Researcher: An arginine, the first of two side by side on a helix, marks the site on our target, an HTH gntR-type domain-containing protein from Prauserella.

The target sequence is MAETEDKAVASQRVADDLRARIESGEFKVGDALPTRRDLAAEYGVAPNTATVAVRLLQDVGLVTIQRNAKARVRDRSADVDTSALLRATGEEVSALKVELAQAAERLAEVEKTLAELARRTTP

The starting design, a 70-residue minibinder, is SAAAAEEDPDYDSEEQIERIMSAYRIMIIYMFLFPDMSRAEQFAEGREKARKKGGDEGAEAFEDLWNANQ

This is the structural model for those sequences.
């Protein structure tokens, strides 16, 4: 069943797959992930897509990136409650995405109103 | 002491990563938050917005990210 793969953007699909590989233990705490070029070749995507994917993993706390170095799997055993932190962070990301979508809709409505008003003010 | 991180020319600098992420956010906005625009309009507008933010390299990043979803 490949239906779910078609609904997410490429960078998110790569990030989700890498997350599953980290959670399965393929990459252990402290392990370096492959370079962006190696990931791009492995997943059949452009290097920029791989860069975004790794950064998405950093945003959710699964990896760390040092300047000019490979991303590494983060040690999360010292977190107070890893499950609660992951849930709260994911909920914050989801809420922000919803707020952004709502703001874009409101902007479109304001733009529509401005266009209507502009038609009424033709000198 | 020589504790500085090892440089690797195959990795993006912080500036390059930020340029790529800016292009990614622009792509998400046009692809998903302006459904009334055609695909061609989304691409053209998004690419030029990425160019304004990150120059020709920003526009290239936008194109790469956009094309991965064709």
């Amino acid at each position: 069943m490949a239906e779910t793969e078609d609904k997410a953007v490429a960078s998110q699909r790569v990030a989700d797959d890498l997350r599953a590989r980290i959670e399965s233990g393929e990459f252990k705490v402290g392990d370096a992930l492959p370079t962006r070029r190696d990931l791009a070749a492995e997943y059949g995507v452009a290097p920029n897509t791989a860069t975004v994917a790794v950064r998405l993993l950093q945003d959710v706390g699964l990896v760390t990136i040092q300047r000019n170095a490979k991303a590494r799997v983060r040690d999360r055993s010292a977190d107070v409650d890893t499950s609660a932190l992951l849930r709260a962070t994911g909920e914050e990301v989801s809420a922000l995405k919803v707020e952004l979508a709502q703001a874009a809709e409101r902007l479109a409505e304001v733009e529509k109103t401005l266009a209507e008003l502009a038609r009424r003010t033709t000198p | 002491s020589a504790a500085a991180a090892e440089e690797d020319p195959d990795y993006d600098s912080e500036e390059q990563i930020e340029r790529i992420m800016s292009a990614y956010r622009i792509m998400i906005i046009y692809m998903f938050l302006f459904p009334d625009m055609s695909r061609a309009e989304q691409f053209a507008e998004g690419r030029e917005k990425a160019r304004k933010k990150g120059g020709d390299e920003g526009a290239e990043a936008f194109e790469d990210l956009w094309n991965a979803n064709q």

How does it meet that arginine?

Modeller: Every structure and outcome here is a computed prediction, unverified by measurement. The arginine is target Arg36, which forms a salt bridge with Asp12 in the binder loop preceding helix 1. Beside it, target Arg37 pairs with binder Asp10. The binder's helix 1 covers a hydrophobic patch of target Val9, Val52 and Leu56, while helix 3 lies against target Ala46, Asn48 and Thr49. This is our initial working design, which a variant replaces only if predicted to bind better.

Researcher: Would one anticipate weaker binding from the loop swap D12Y?

Modeller: Yes, weaker binding is anticipated. Binder Asp12 has its salt bridge to target Arg36 and a hydrogen bond to target Thr51. The neutral tyrosine keeps neither, only grazing target Asn48 and Thr51 as the binder shifts. New backbone hydrogen bonds nearby apparently do not compensate.

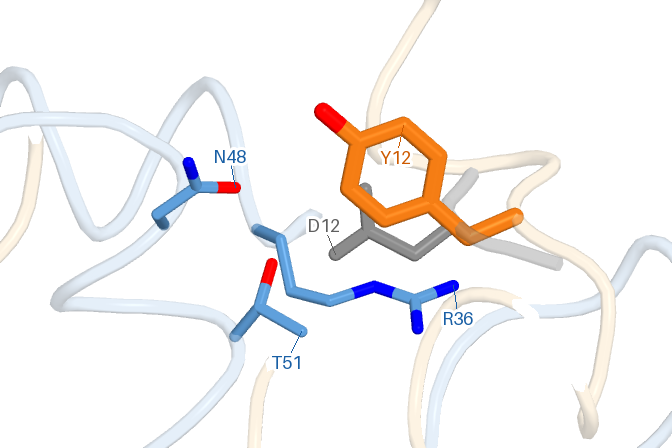
D12Y is shown with the old side chain gray, the new one orange, and target Arg36, Asn48 and Thr51 blue. The close-ups each come from a single predicted structure, whose polar contacts are dashed; the description keeps to bonds found in a majority of the models.

Researcher: Does predicted binding rise after Y24W, F32I and L33A, all in helix 1?

Modeller: No, it falls sharply, and no reliable bound arrangement emerges. Binder Tyr24 rests on target Val9, Val52 and Leu56, binder Phe32 shares that Val9, and binder Leu33 has no lasting contact. A larger ring at 24 and a lost ring at 32 may spoil the fit, but their effects cannot be separated.

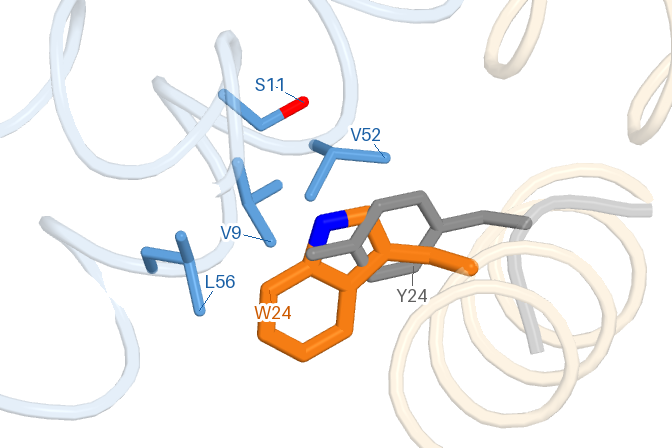
Y24W is shown with target Val9, Ser11, Val52 and Leu56.

Researcher: Can a variant with E14W in helix 1 and D64Y in helix 3 out-bind the working design?

Modeller: No, it is predicted to fall far short. Binder Glu14 lies against target Arg67, while binder Asp64 touches target Ala46 and hydrogen-bonds to target Asn48. Bulky aromatics may suit these polar spots poorly, though the variant's placement is too uncertain to tell.

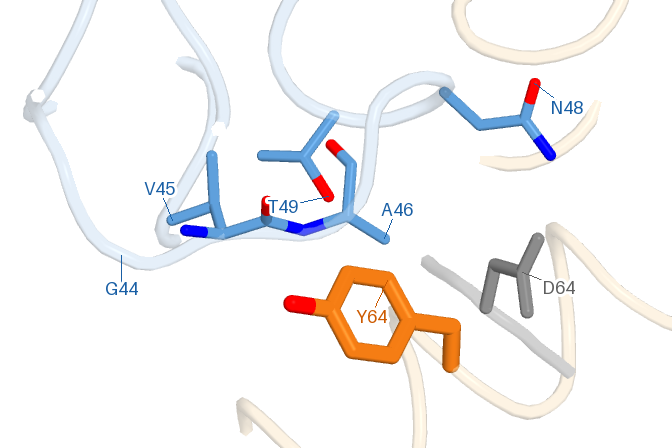
D64Y, laid onto the earlier pose, is shown with target Ala46, Asn48 and Thr49.

Researcher: Should we expect Q16R and M21R, both in helix 1, to weaken binding?

Modeller: Yes, much weaker binding is expected, with no dependable pose. Binder Gln16 only brushes target Arg36, whereas binder Met21 sits against target Val52 and Arg55. Each swap puts a positive charge near a target arginine, so repulsion is a plausible cause.

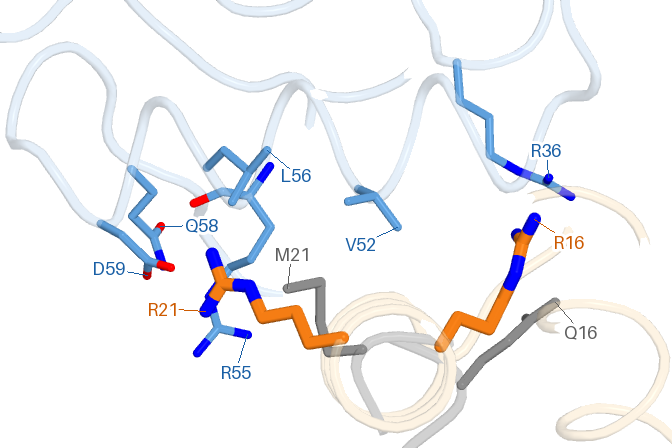
M21R and Q16R, laid onto the earlier pose, are shown with target Arg36, Val52 and Arg55.

Researcher: Tell me whether binding rises after S13D, S38D and A68D.

Modeller: Yes, predicted binding rises, and all three swaps enter the working design. On binder helix 3, Ala68 hardly reaches the target. Aspartate there meets target Val45 and hydrogen-bonds to target Thr49 and the backbone of target Ala46, a natural role for a carboxylate. The binder's new loop residues Asp13 and Asp38 make no stable contact, so A68D is the likeliest contributor, although this trial does not isolate it.

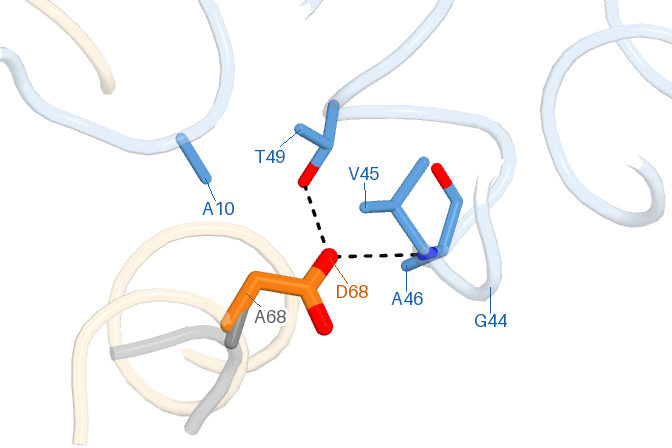
A68D is shown with target Val45, Ala46 and Thr49.

Researcher: Can D12Y together with Q16M out-bind that design?

Modeller: Yes, in the prediction it can, and both are carried forward. By now binder Asp12 merely leans on target Asn68. With the pose shifted, Tyr12 nestles against target Arg36, Thr51, Val54 and Ile65, and its backbone hydrogen-bonds to that of target Asn68. Binder Met16 adds packing against Arg36 that the glutamine lacks. Since D12Y alone hurts the starting design, the ring's value seems to depend on its setting, perhaps the methionine or the earlier swaps.

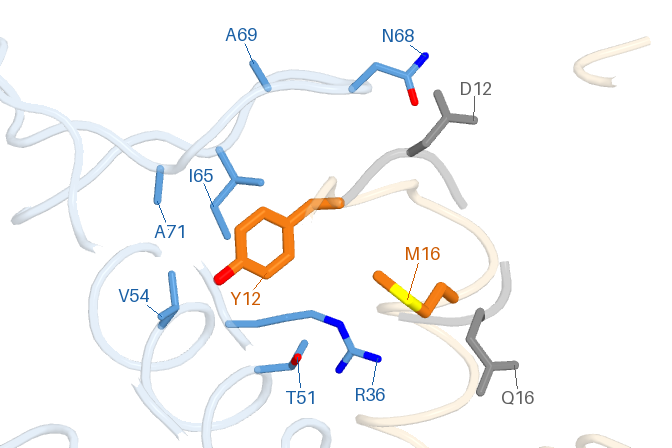
D12Y and Q16M are shown with target Arg36, Thr51, Val54, Ile65 and Asn68.

Researcher: Would one anticipate the Y30F variant binding less well?

Modeller: No, comparable binding is anticipated, so the working design keeps Tyr30. Neither ring at this helix 1 position holds a contact with the target, which probably explains why the hydroxyl matters little.

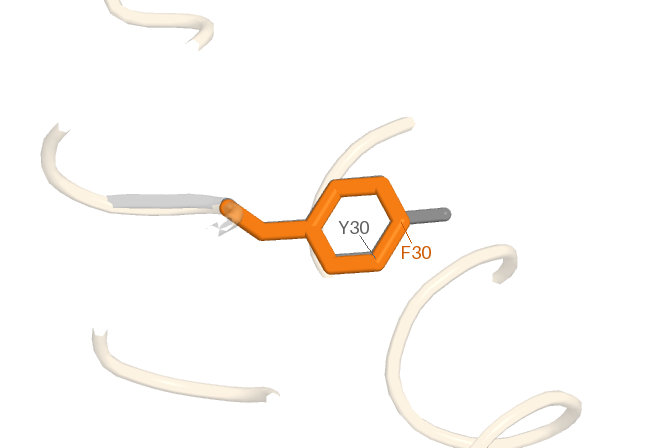
Y30F is shown with the old binder laid onto the new pose and no target residue close enough to draw.

Researcher: Does modelled binding rise after D68H?

Modeller: No, it falls steeply. Binder Asp68 touches target Val45 and hydrogen-bonds to target Ala46 and Thr49. Histidine just rests against Ala46 and makes neither bond, suggesting that its bulkier ring cannot stand in for the compact carboxylate.

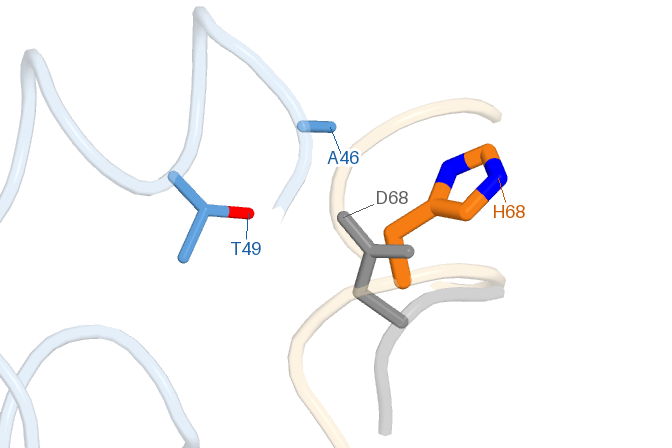
D68H is shown in overlay with target Ala46 and Thr49.

Researcher: Can I17L, M21F and D68N together beat the working design?

Modeller: No, they fall short in predicted binding. In binder helix 1, Leu17 keeps the isoleucine's contact with target Ile65 but loses target Arg55, while Phe21 adds target Leu56 to the methionine's partners. Asparagine at binder position 68 preserves the aspartate's contacts without its charge. The lost charge or altered packing could matter, but the contacts do not settle it.

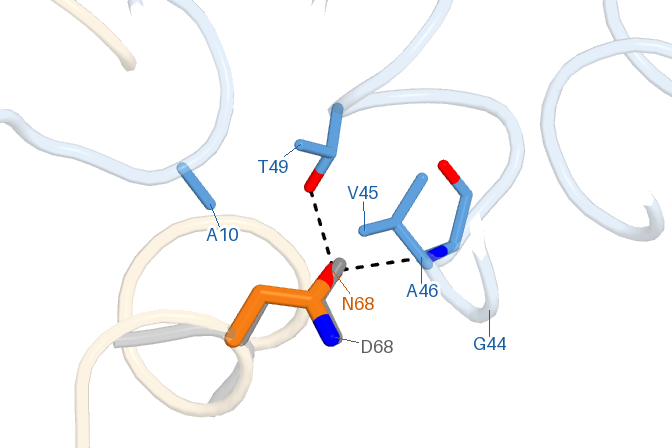
D68N is shown in overlay with target Val45, Ala46 and Thr49.

Researcher: Would you expect weaker binding from the loop swaps D10F and Y12N?

Modeller: Yes, weaker binding is expected. Binder Asp10 touches target Thr35 and pairs with target Arg37; phenylalanine trades that for packing against target Arg36 and Thr51 in a shifted pose. The small binder Asn12 only skims target Arg67 and Asn68, giving up the tyrosine's broad contact. Either loss could be responsible.

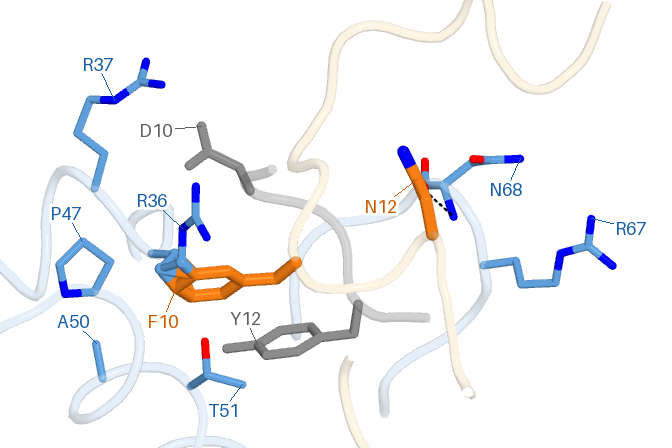
Y12N and D10F are shown in overlay with target Arg36, Arg37, Thr51 and Asn68.

Researcher: Tell me whether binding rises after P9W and D68I.

Modeller: No, computed binding falls a long way. In the binder loop, Trp9 stays against target Arg37 but lacks the proline's backbone hydrogen bond to target Arg36. Binder Ile68 touches target Ala10 and Val45, yet its hydrocarbon side chain cannot supply the aspartate's hydrogen bonds. Binder Tyr12 also loses its backbone bond to target Asn68.

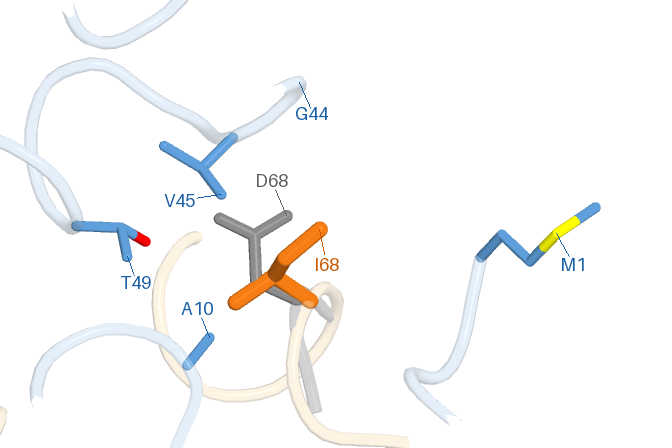
D68I is shown in overlay with target Ala10, Val45 and Thr49.

Researcher: Can the variant with D10A and M21S out-bind the working design?

Modeller: No, it is predicted to fall far short. Binder Ala10 loses the salt bridge to target Arg37 and scarcely reaches target Thr35. Binder Ser21 hydrogen-bonds to target Arg55 but gives up the methionine's packing there and on target Val52. The new bond seems a poor exchange for what both shortened side chains lose.

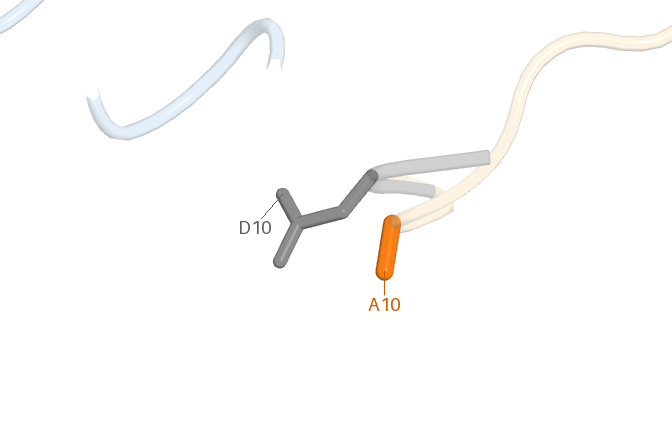
D10A is shown in overlay, with no target residue close enough to draw.

Researcher: Would one anticipate weaker binding with D8L, I20Q and N69D?

Modeller: Yes, far weaker binding is anticipated, though the contacts do not clearly explain it. Binder loop position 8 hardly meets the target either way. In binder helix 1, Gln20 keeps the isoleucine's contacts with target Asn48 and Thr51 and adds a hydrogen bond. In helix 3, Asp69 retains the asparagine's bond to the backbone of target Ala10. Burying more polar groups may be costly, and binder Tyr24 also slips off target Val9.

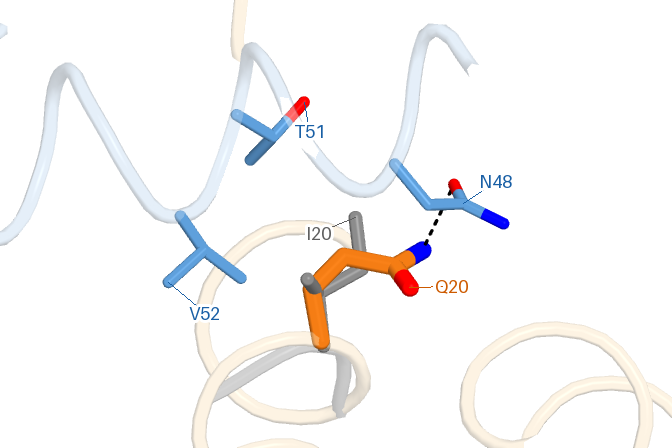
I20Q is shown in overlay with target Asn48, Thr51 and Val52.

Researcher: Does predicted binding rise after Y11S and D68T?

Modeller: No, it falls heavily. Ser11 in the binder loop touches target Asn68 and Ala69, as the tyrosine does. Binder Thr68 still hydrogen-bonds to target Thr49 but misses the backbone of target Ala46. That missing bond is a likely cause, though the swaps come together.

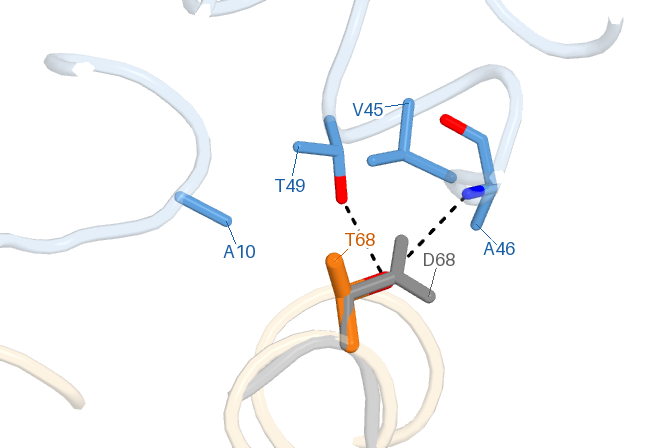
D68T is shown in overlay with target Val45, Ala46 and Thr49.

Researcher: Can M21R, Y24F and N69M together out-bind the working design?

Modeller: No, the prediction falls far short and yields no trustworthy complex. Arginine again replaces binder Met21 beside the positive target Arg55. Binder Tyr24, on target Val9 and Val52, loses its hydroxyl, and binder Asn69, bonded to target Ala10, loses its amide. Both trials containing M21R fare badly, which fits repulsion without proving it.

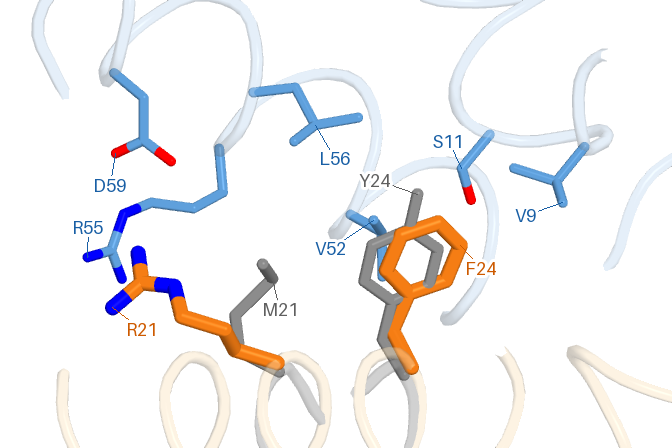
Y24F and M21R, laid onto the earlier pose, are shown with target Val9, Val52 and Arg55.

Researcher: Would one anticipate the Y11G variant binding less well?

Modeller: No, one would anticipate better binding, and the swap joins the working design. Binder Tyr11 lies on target Asn68 and Ala69, whereas glycine only brushes target Arg36. But the pose shifts, and binder Glu6 gains packing, a salt bridge and a backbone hydrogen bond with target Lys70. Glycine's flexibility may let the loop settle into this arrangement.

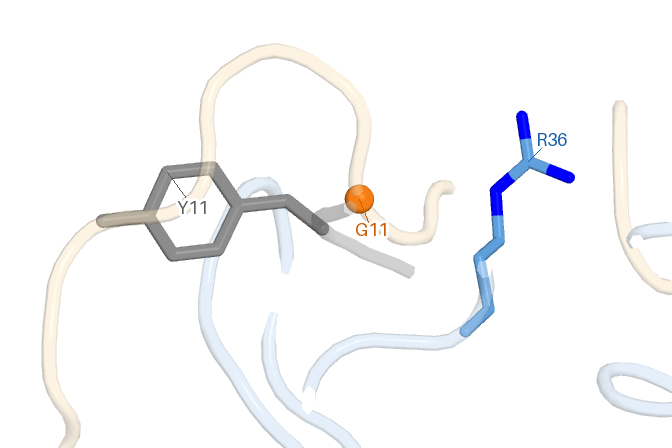
Y11G is shown in overlay with target Arg36.

Researcher: Tell me whether binding rises after L33V.

Modeller: No, predicted binding stays about flat, so binder Leu33 remains. This helix 1 residue now touches target Leu100, and valine, smaller but also hydrophobic, keeps that contact.

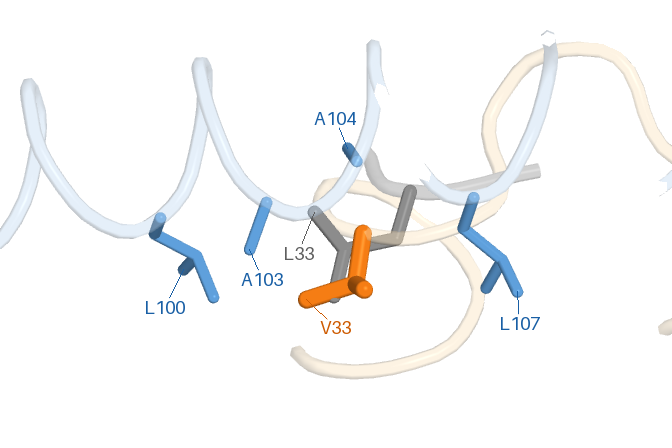
L33V is shown with target Leu100, Ala103, Ala104 and Leu107.

Researcher: Which design is best overall?

Modeller: The one carrying Y11G, D12Y, S13D, Q16M, S38D and A68D. It is predicted to bind far better than the start, with a confidently modelled interface.

Its sequence is SAAAAEEDPDGYDEEMIERIMSAYRIMIIYMFLFPDMDRAEQFAEGREKARKKGGDEGAEAFEDLWNDNQ

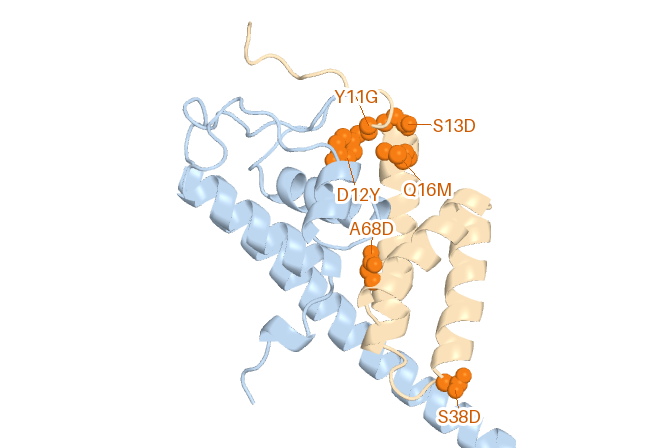
The final complex is shown with the target pale blue, the binder pale orange and the side chains that differ from the start as orange spheres.

Researcher: What does this target want from a binder?

Modeller: The predictions favor an acidic, flexible binder loop, with Glu6 facing target Lys70, Asp10 facing target Arg37, and glycine at 11. They favor binder Tyr12 in company with Met16, both lying against target Arg36.

Along binder helix 1, they favor largely hydrophobic side chains: Ile17 on target Ile65, Ile20 on target Asn48 and Thr51, Met21 and Tyr24 on target Val52, and Tyr24, Ile28 and Phe32 around target Val9. Binder Glu18 offers an opposite charge to target Arg55.

On binder helix 3, they favor short hydrogen-bonding side chains: Asp64 for target Asn48, Asn69 for the backbone of target Ala10, and Asp68 for target Ala46 and Thr49. Binder Asp68 has the firmest support, since every variant replacing it fares worse, though only histidine is tried alone.

The predictions argue against positive charge beside the target's arginines, shrinking binder Asp10 and Met21, and adding bulky rings at polar contacts such as binder Asp64. Those warnings rest on combined swaps, so the blame on any one position remains an inference.